Mutating a minibinder against a Bacillaceae flagellar protein

The binder, a 79-residue miniprotein, covered a patch near the C-terminus of a flagellar protein from Bacillaceae, made up of a short helix, the loop after it and neighboring strands. All structures and binding changes here were computed, and none was measured.

Target sequence: MNKLGFQANPAHVLSQPKLPLRQKPIIQQGFQHHFQAAVSPTEKLTISKHAQMRMNERNIQIAPQTWGKIEGKANEAKKMGVTESLIITDNAALIISTKNNKVITVMDRDEASSQIFTNINGTIILD

Starting binder: QPRNLVFPFPVRASDGRYYLAWVRVRDGRVQLLSARPLPARDFPRAERRARRALRREGYSAEAIDEIARRIERALRRAQ

Predicted complex (target, then binder):
């Protein structure tokens, strides 16, 4: 369930529930960190329903620490005027609307190897 | 309007090693964004996929060869 704990759920309003009440070695992490962000102005990303479905179908797992880096870099890019960004991690490529704070699509690196990315105005490499 | 394309492309460096380069192409200019080692066994498939994607975008085989050469040159300068 930990995939869902971060990949499915970074955008909901902080409440107590996410602590993936089931097992948890993973879980509480990202959600509780978001709550504490009231002290630090790091905006969270919403994962679109389409992107979530793709991550589940392709078994794309993005670690909580990597989501933190993605969110931090997306916020920096937004301040520089980026509205849509490509983000490359060690196992995935993401398209993110920094205007809407939303992950629009996610794919693995194999799928990305056959893509040409257009209509983006930012590129962030996290390897 | 000028197109801004970002894509991965596998190349062989002057040291004989293979890399997967991420590049931006705008107005015929190639900017190297990153390069990561690519196992030699993976190069043929990566090359086929990258070339197919560029053909789908309307590039001729000759144009793709020129893009590849420019990426190799950019990688050499970054060494």
């Amino acid at each position: 369930m930990n995939k869902l704990g971060f990949q499915a759920n970074p955008a909901h309003v902080l409440s107590q529930p996410k602590l993936p009440l089931r097992q948890k070695p993973i879980i509480q992490q990202g959600f509780q960190h978001h709550f504490q962000a009231a002290v630090s102005p790091t905006e969270k990303l919403t994962i679109s329903k389409h992107a979530q479905m793709r991550m589940n179908e392709r078994n794309i797992q993005i670690a909580p620490q990597t989501w933190g880096k993605i969110e931090g870099k997306a916020n920096e890019a937004k301040k520089m005027g980026v509205t849509e960004s490509l983000i490359i991690t060690d196992n995935a490529a993401l398209i993110i609307s920094t205007k809407n704070n939303k992950v629009i699509t996610v794919m693995d690196r194999d799928e990305a190897s056959s893509q040409i990315f257009t209509n983006i105005n930012g590129t962030i490499i996290l390897d | 309007q000028p197109r801004n394309l970002v894509f991965p492309f596998p190349v062989r460096a002057s040291d004989g090693r293979y890399y997967l380069a991420w590049v931006r192409v705008r107005d015929g200019r190639v900017q190297l964004l990153s390069a990561r080692p690519l196992p030699a066994r993976d190069f043929p498939r990566a090359e086929r996929r990258a070339r197919r994607a560029l053909r789908r975008e309307g590039y001729s085989a000759e144009a793709i060869d020129e893009i590849a050469r420019r990426i190799e040159r950019a990688l050499r300068r970054a060494q």

The binder's first strand paired with target F117, its second and third strands faced target L86, I88, T123, I125 and D127, and its first helix lay along target D110, S113, S114 and I116. Each trial mutated the current lead, initially the starting binder, and was compared with it.

Trial 1. D42->K/A46->F/E57->Q/R76->D improved predicted binding. In the first helix, F46 reached target S113, where alanine had made no steady contact, and Q57 kept the glutamate's packing against target I116. K42 and second-helix D76 made no steady contact, and binder S34 and A53 lost target I125 and S114, respectively. Added aromatic surface may have helped, though no mutation was isolated. This variant became the current lead.

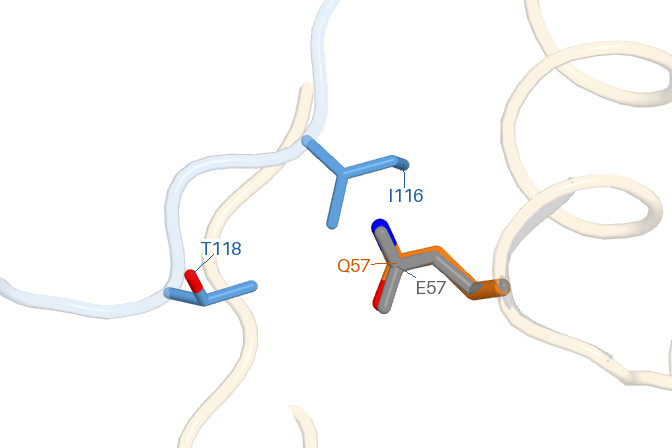
E57->Q near target I116 and T118, with the old side chain gray, the new one orange and target residues blue. These views use one predicted model apiece and draw its polar contacts as dashes; the text counts only contacts that most of the models share.

Trial 2. Put simply, W22->L made the modelled binder hold the target far less tightly. On the second strand, tryptophan had spanned target L86, I88, A112 and F117, whereas leucine only grazed I88, T123 and I125. The binder shifted, its V6 leaving target L86 and its R36 leaving target D127. Leucine was apparently too small for this broad hydrophobic patch, and W22 stayed.

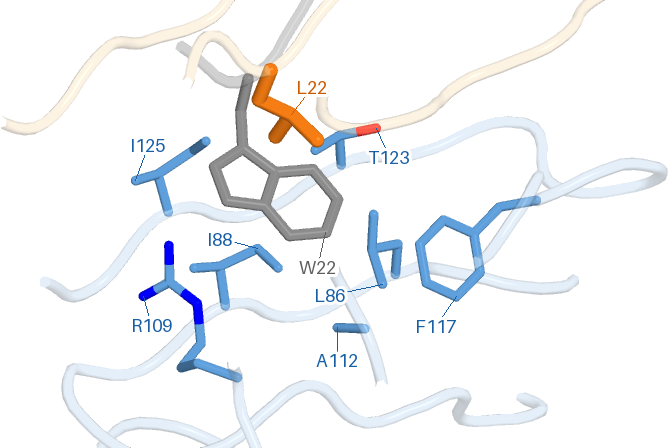
W22->L among target L86, I88, A112 and F117.

Trial 3. L5->I/D27->N/A50->I on the target: a predicted improvement. First-strand I5 lay against target I116 and T118 as leucine had, and loop residue 27 stayed off the interface. In the first helix, I50 packed against target S114, where alanine had only brushed S113. Better filling there, or isoleucine's preference for strands at position 5, could explain the gain. All three mutations entered the current lead.

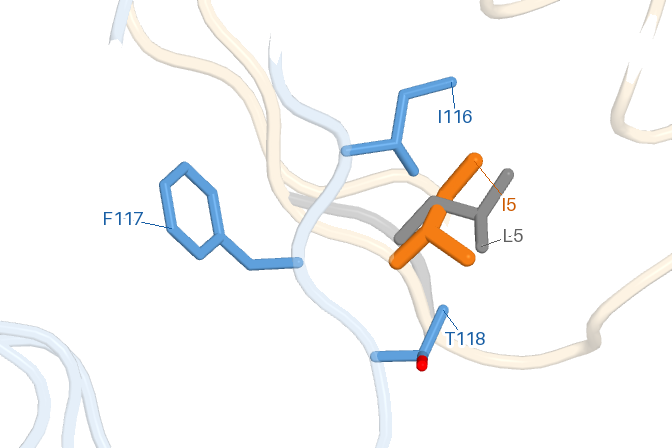
L5->I beside target I116, F117 and T118.

Trial 4. P8->F/A63->E/R77->A sharply reduced predicted binding. First-strand proline had rested on target S113. Phenylalanine also reached target A112, but the binder moved and its W22 lost that same residue. The two second-helix positions made no steady contact before or after, so suspicion fell on F8. The variant was dropped.

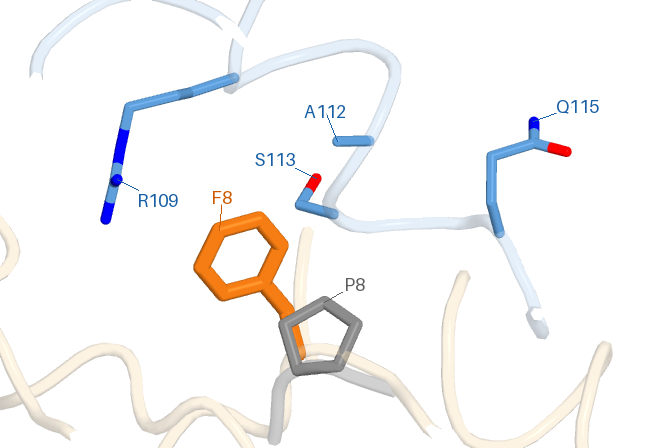
P8->F near target A112 and S113.

Trial 5. I5->P/F7->Y/F46->Y/A53->N was predicted to make the binder stick far less tightly. First-strand positions 5 and 7 left target I116 for H34 and F31, respectively, as the binder relocated. First-helix Y46 and N53 had no steady partners, and binder Q57 also lost target I116. Proline lacks a backbone NH and may have disrupted the strand. None of these mutations was kept.

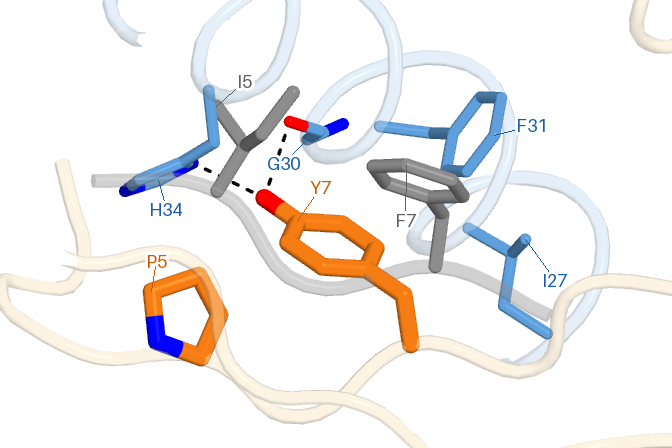
F7->Y and I5->P near target F31 and H34.

Trial 6. P8->F alone: a large predicted impairment. The ring touched target R109 and A112 as well as S113, and the binder shifted again. Its W22 traded target A112 for I125, and its R36 gained a hydrogen bond to the target D90 backbone. The new contacts did not compensate, suggesting that this site needed proline's compact shape. This mutation could by itself account for trial 4, and P8 stayed.

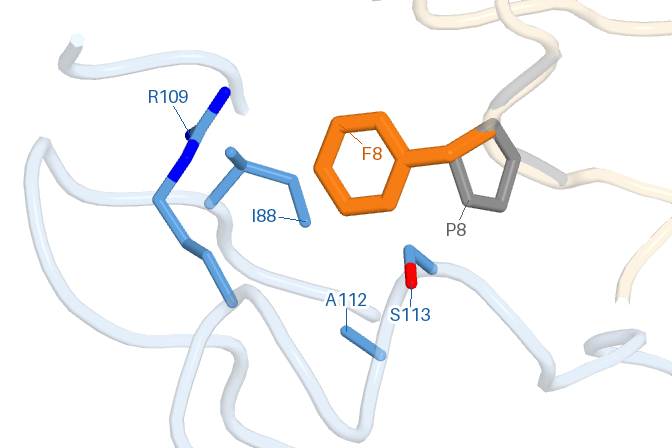
P8->F against target R109, A112 and S113.

Trial 7. W22->F/R45->A/L54->F greatly reduced predicted binding. The variant could not be placed reliably, so its contacts were unknown. It shrank the second strand's aromatic anchor and, in the first helix, removed a salt bridge to target D110 and enlarged a residue facing target I116. Any of these could have hurt, and the current lead stood.

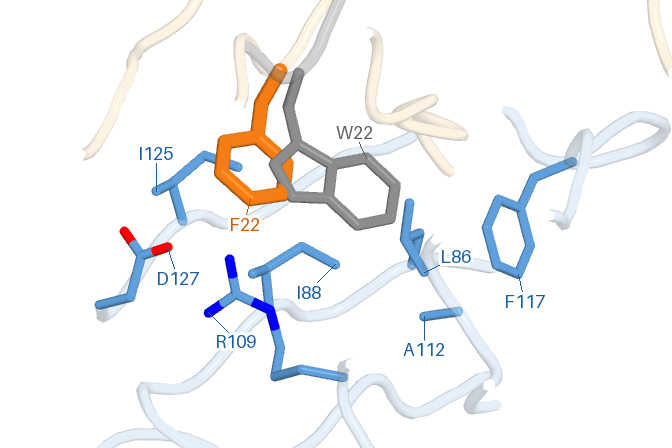
W22->F laid onto the lead's pose, near target L86, I88 and F117.

Trial 8. S14->A/W22->L/Q57->E left the binder with a much looser predicted grip. No dependable binding arrangement emerged. Loop residue 14 had made no steady contact, and E57 restored the starting charge beside target I116. Given trial 2, losing tryptophan seemed the likeliest cause. The variant was set aside.

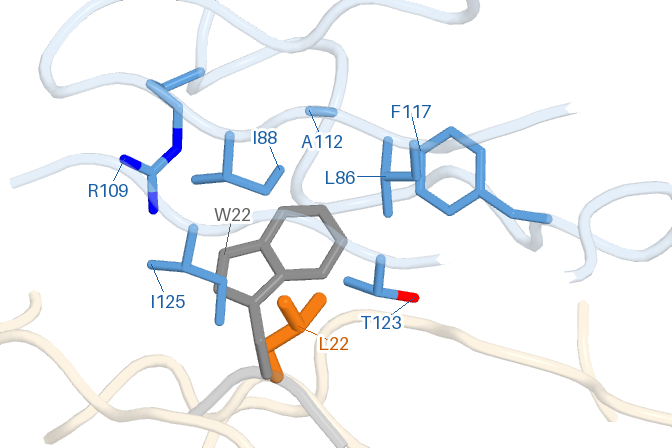
W22->L with target L86, I88, A112 and F117.

Trial 9. W22->L alone, now on the trial 3 design: a severe predicted impairment. The complex was again too uncertain to interpret, so the other mutations of trial 8 were not needed for such a loss. The newer lead evidently still relied on tryptophan covering target L86, I88, A112 and F117, and it kept W22.

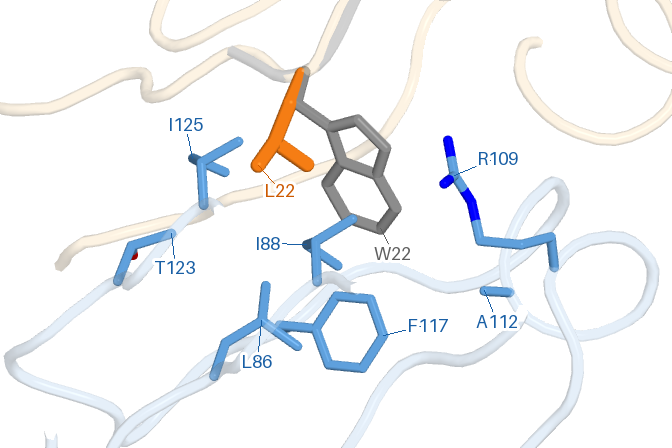
W22->L laid onto the lead's pose, near target L86, I88 and F117.

Trial 10. V6->F/L33->K/R45->V/L54->I lowered predicted binding steeply. No reliable placement was found. First-strand V6 had paired with the target F117 backbone and touched I120, where a ring may not have fitted. Third-strand K33 put a charge at the contact with target T123, while first-helix V45 could not bridge to target D110 and I54 reshaped the contact with target I116. The effects were inseparable, and all were discarded.

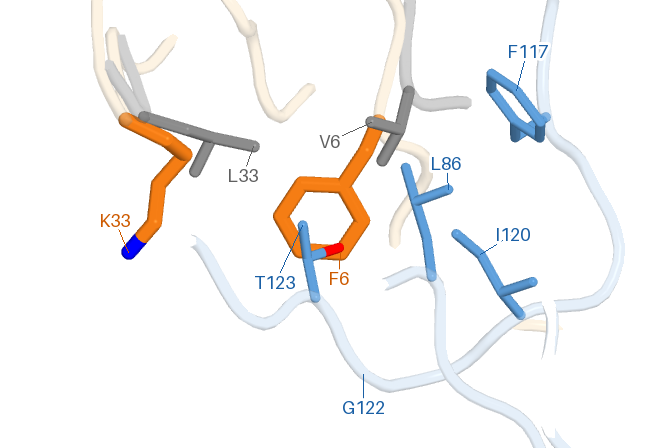
V6->F and L33->K laid onto the lead's pose, near target F117, I120 and T123.

Trial 11. P8->L/R36->L/F46->M made the modelled binder cling far less tightly. L8 added target A112 to its S113 contact, third-strand L36 exchanged target D127 for R109, and M46 kept target S113 but lost D110. Binder R45 and R49 both lost their salt bridges to target D110. Extra bulk at position 8 and weaker charge pairing were plausible causes. The current lead was retained.

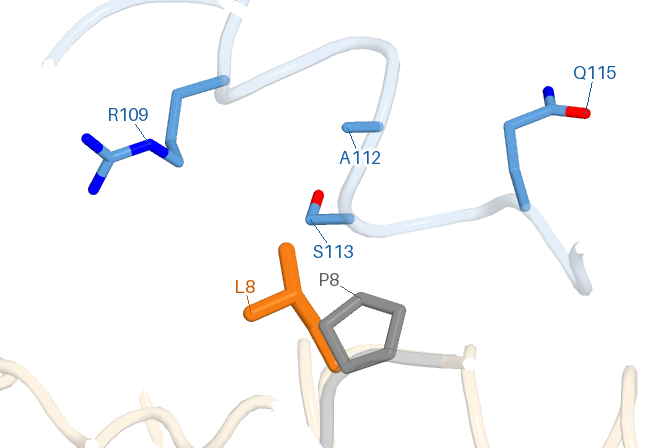
P8->L near target R109, A112 and S113.

Trial 12. P8->Y/R45->D/F46->Y/L54->G on the target: a heavy predicted loss. Y8 and Y46 formed hydrogen bonds to target R109 and D110, respectively, but the binder shifted. D45 gave up the salt bridge, bringing like charge toward target D110, and G54 scarcely reached target I116. Binder I5 lost I116 too, while I50 moved onto it from target S114. The hydrogen bonds apparently could not offset this, and nothing was kept.

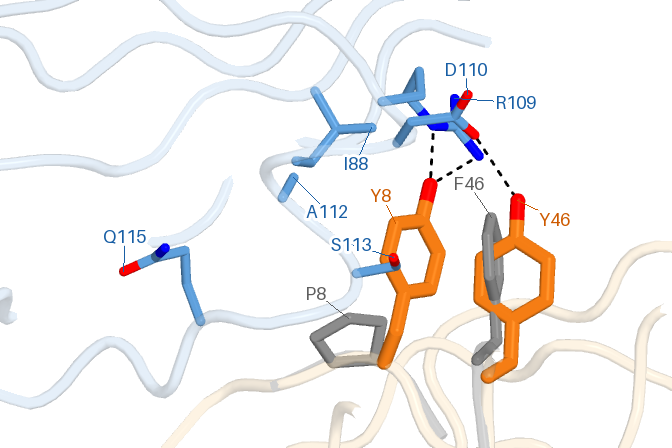
P8->Y and F46->Y near target R109, D110 and S113.

Trial 13. L33->F/R49->T/I50->V/L54->V strongly reduced predicted binding. The variant had no trustworthy placement. In the first helix, threonine could not replace arginine's salt bridge to target D110, and the valines offered less surface to target S114 and I116. F33 added bulk beside target T123. No single cause could be assigned, and the variant was dropped.

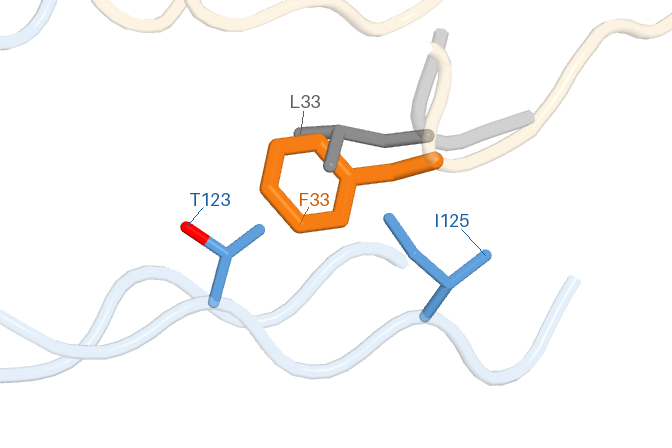
L33->F laid onto the lead's pose, beside target T123 and I125.

Trial 14. With P44->A, the binder was predicted to stick about as tightly as before. Neither residue at this first-helix position made steady contact with the target, which probably explained the indifference. The current lead kept P44.

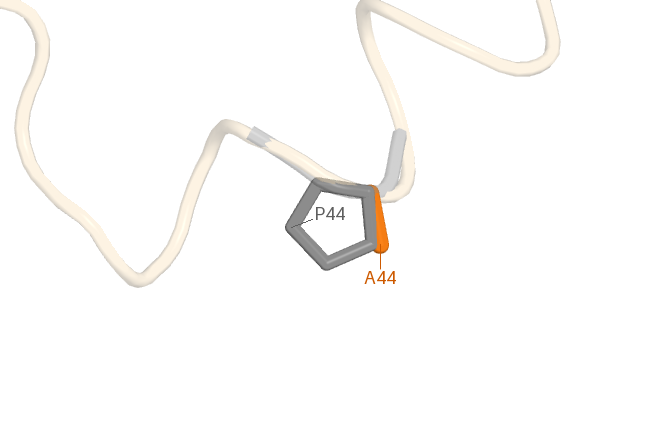
P44->A, with no target residue close enough to draw.

Trial 15. A53->L on the target: a major predicted impairment. Leucine still touched target I116 from the first helix, but the binder shifted. Its R45 and R49 lost their salt bridges to target D110, and its F46 lost that contact too. New contacts from binder K42 to target D110 and binder I50 to target I116 did not make up for it. The larger side chain probably wedged the helix out of position, and A53 stayed.

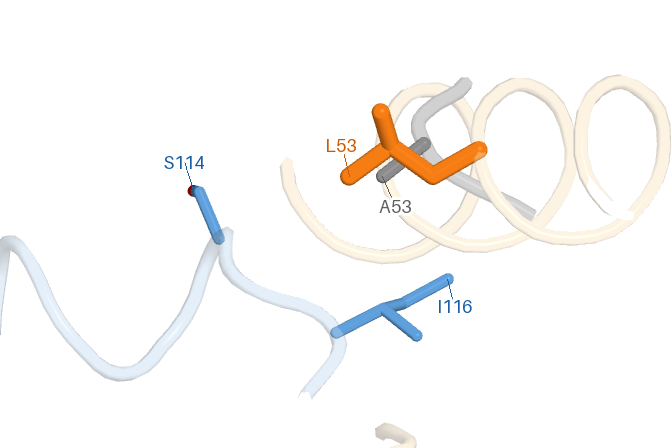
A53->L beside target S114 and I116.

Trial 16. P8->K/R36->M/F46->R/A53->Y cut predicted binding drastically. Its contacts could not be established. It enlarged positions 8 and 53, both already sensitive to bulk, removed the positive charge near target D127 and replaced the ring on target S113 with a charged chain. Crowding was a reasonable guess, and the variant was discarded.

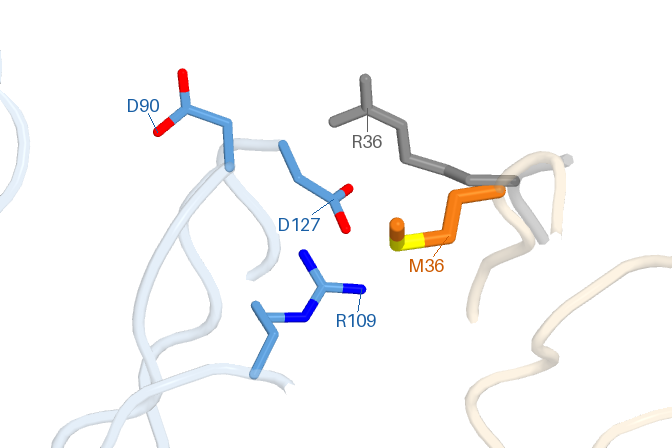
R36->M laid onto the lead's pose, near target D90, R109 and D127.

Trial 17. Put simply, L33->I tightened the binder's predicted hold. Third-strand leucine had touched target T123, and isoleucine reached I125 as well. Binder R49 gained a hydrogen bond to target S113, although binder W22 lost target A112 and binder F46 lost target D110. The beta-branched side chain likely suited both its own strand and the hydrophobic surface opposite. This became the current lead.

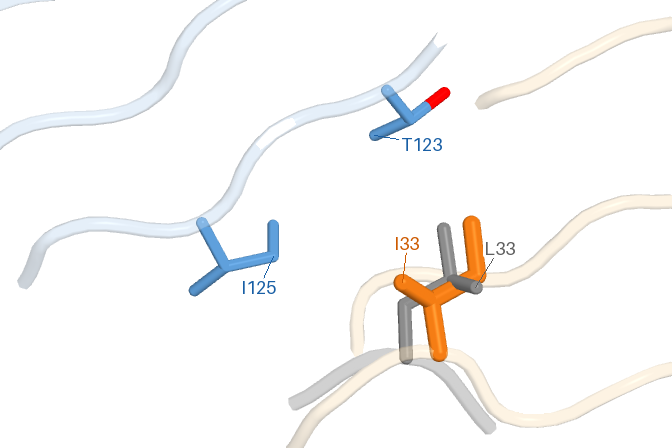
L33->I against target T123 and I125.

Trial 18. V6->I/F7->Y/F46->H/I50->G on the target: a large predicted setback. No credible complex emerged. The first-strand mutations altered residues facing target I120 and I116, H46 made the contact with target S113 more polar, and G50 removed the side chain on target S114, perhaps also loosening the helix. None was isolated or carried forward.

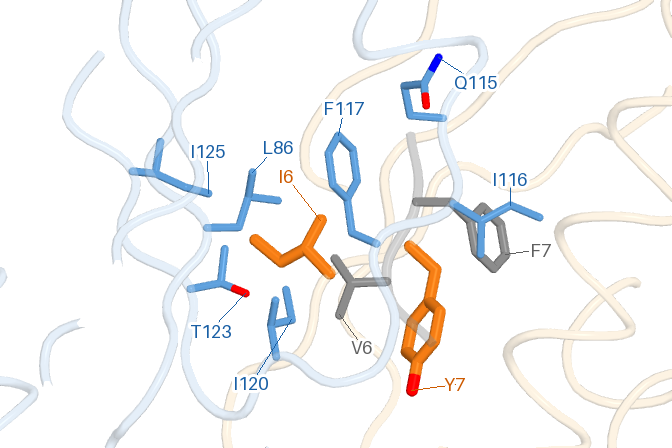
V6->I and F7->Y near target I116, F117 and I120.

Trial 19. S14->P did essentially nothing to predicted binding. This loop position made no steady target contact either way and seemed to tolerate proline's rigidity. The current lead kept S14.

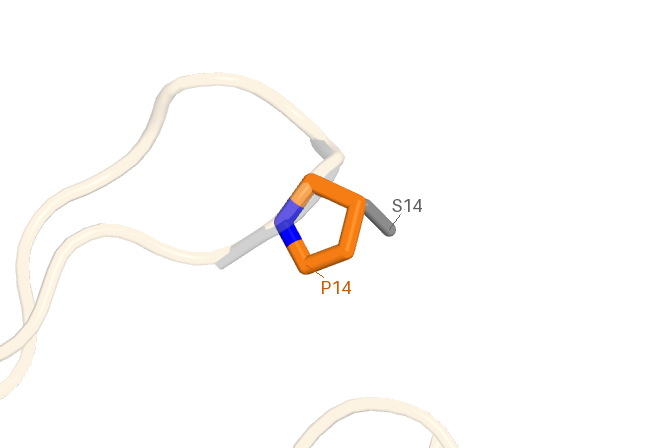
S14->P, with no target residue near enough to show.

The best design was that of trial 17, carrying L5->I/D27->N/D42->K/A46->F/L33->I/A50->I/E57->Q/R76->D. Its interface was confidently modelled, and its predicted binding was far better than the starting binder's.

Final binder: QPRNIVFPFPVRASDGRYYLAWVRVRNGRVQLISARPLPARKFPRFERRIRRALRRQGYSAEAIDEIARRIERALDRAQ

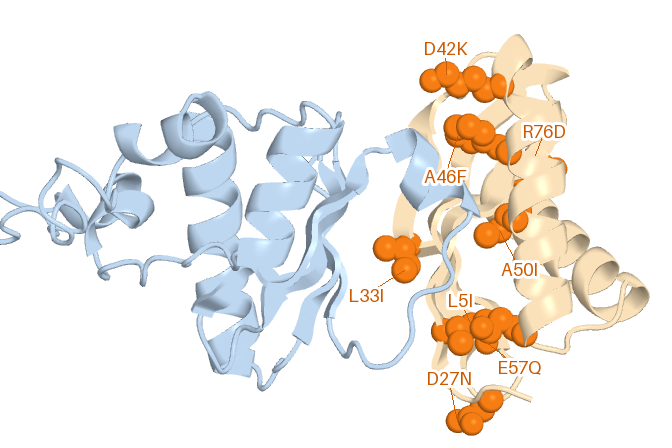
The final complex, with the target pale blue, the binder pale orange and side chains that differ from the start as orange spheres.

The predictions favored a large aromatic, binder W22, over target L86, I88, F117 and I125, with branched I33 alongside on target T123 and I125. They favored keeping binder P8 compact at target S113 and binder A53 small at target I116. Single mutations supported these four positions directly.

On less direct evidence, they favored binder V6 pairing with the target F117 backbone, and binder I5, F7, L54 and Q57 enclosing target I116. Hydrophobic binder F46 and I50 covered target S113 and S114, while arginines met the target's acids, R45 and R49 at D110 and R36 at D127. The predictions argued against shrinking W22, adding bulk at positions 8 or 53 and, more tentatively, removing those arginines. New contacts were not enough when the binder was displaced in making them.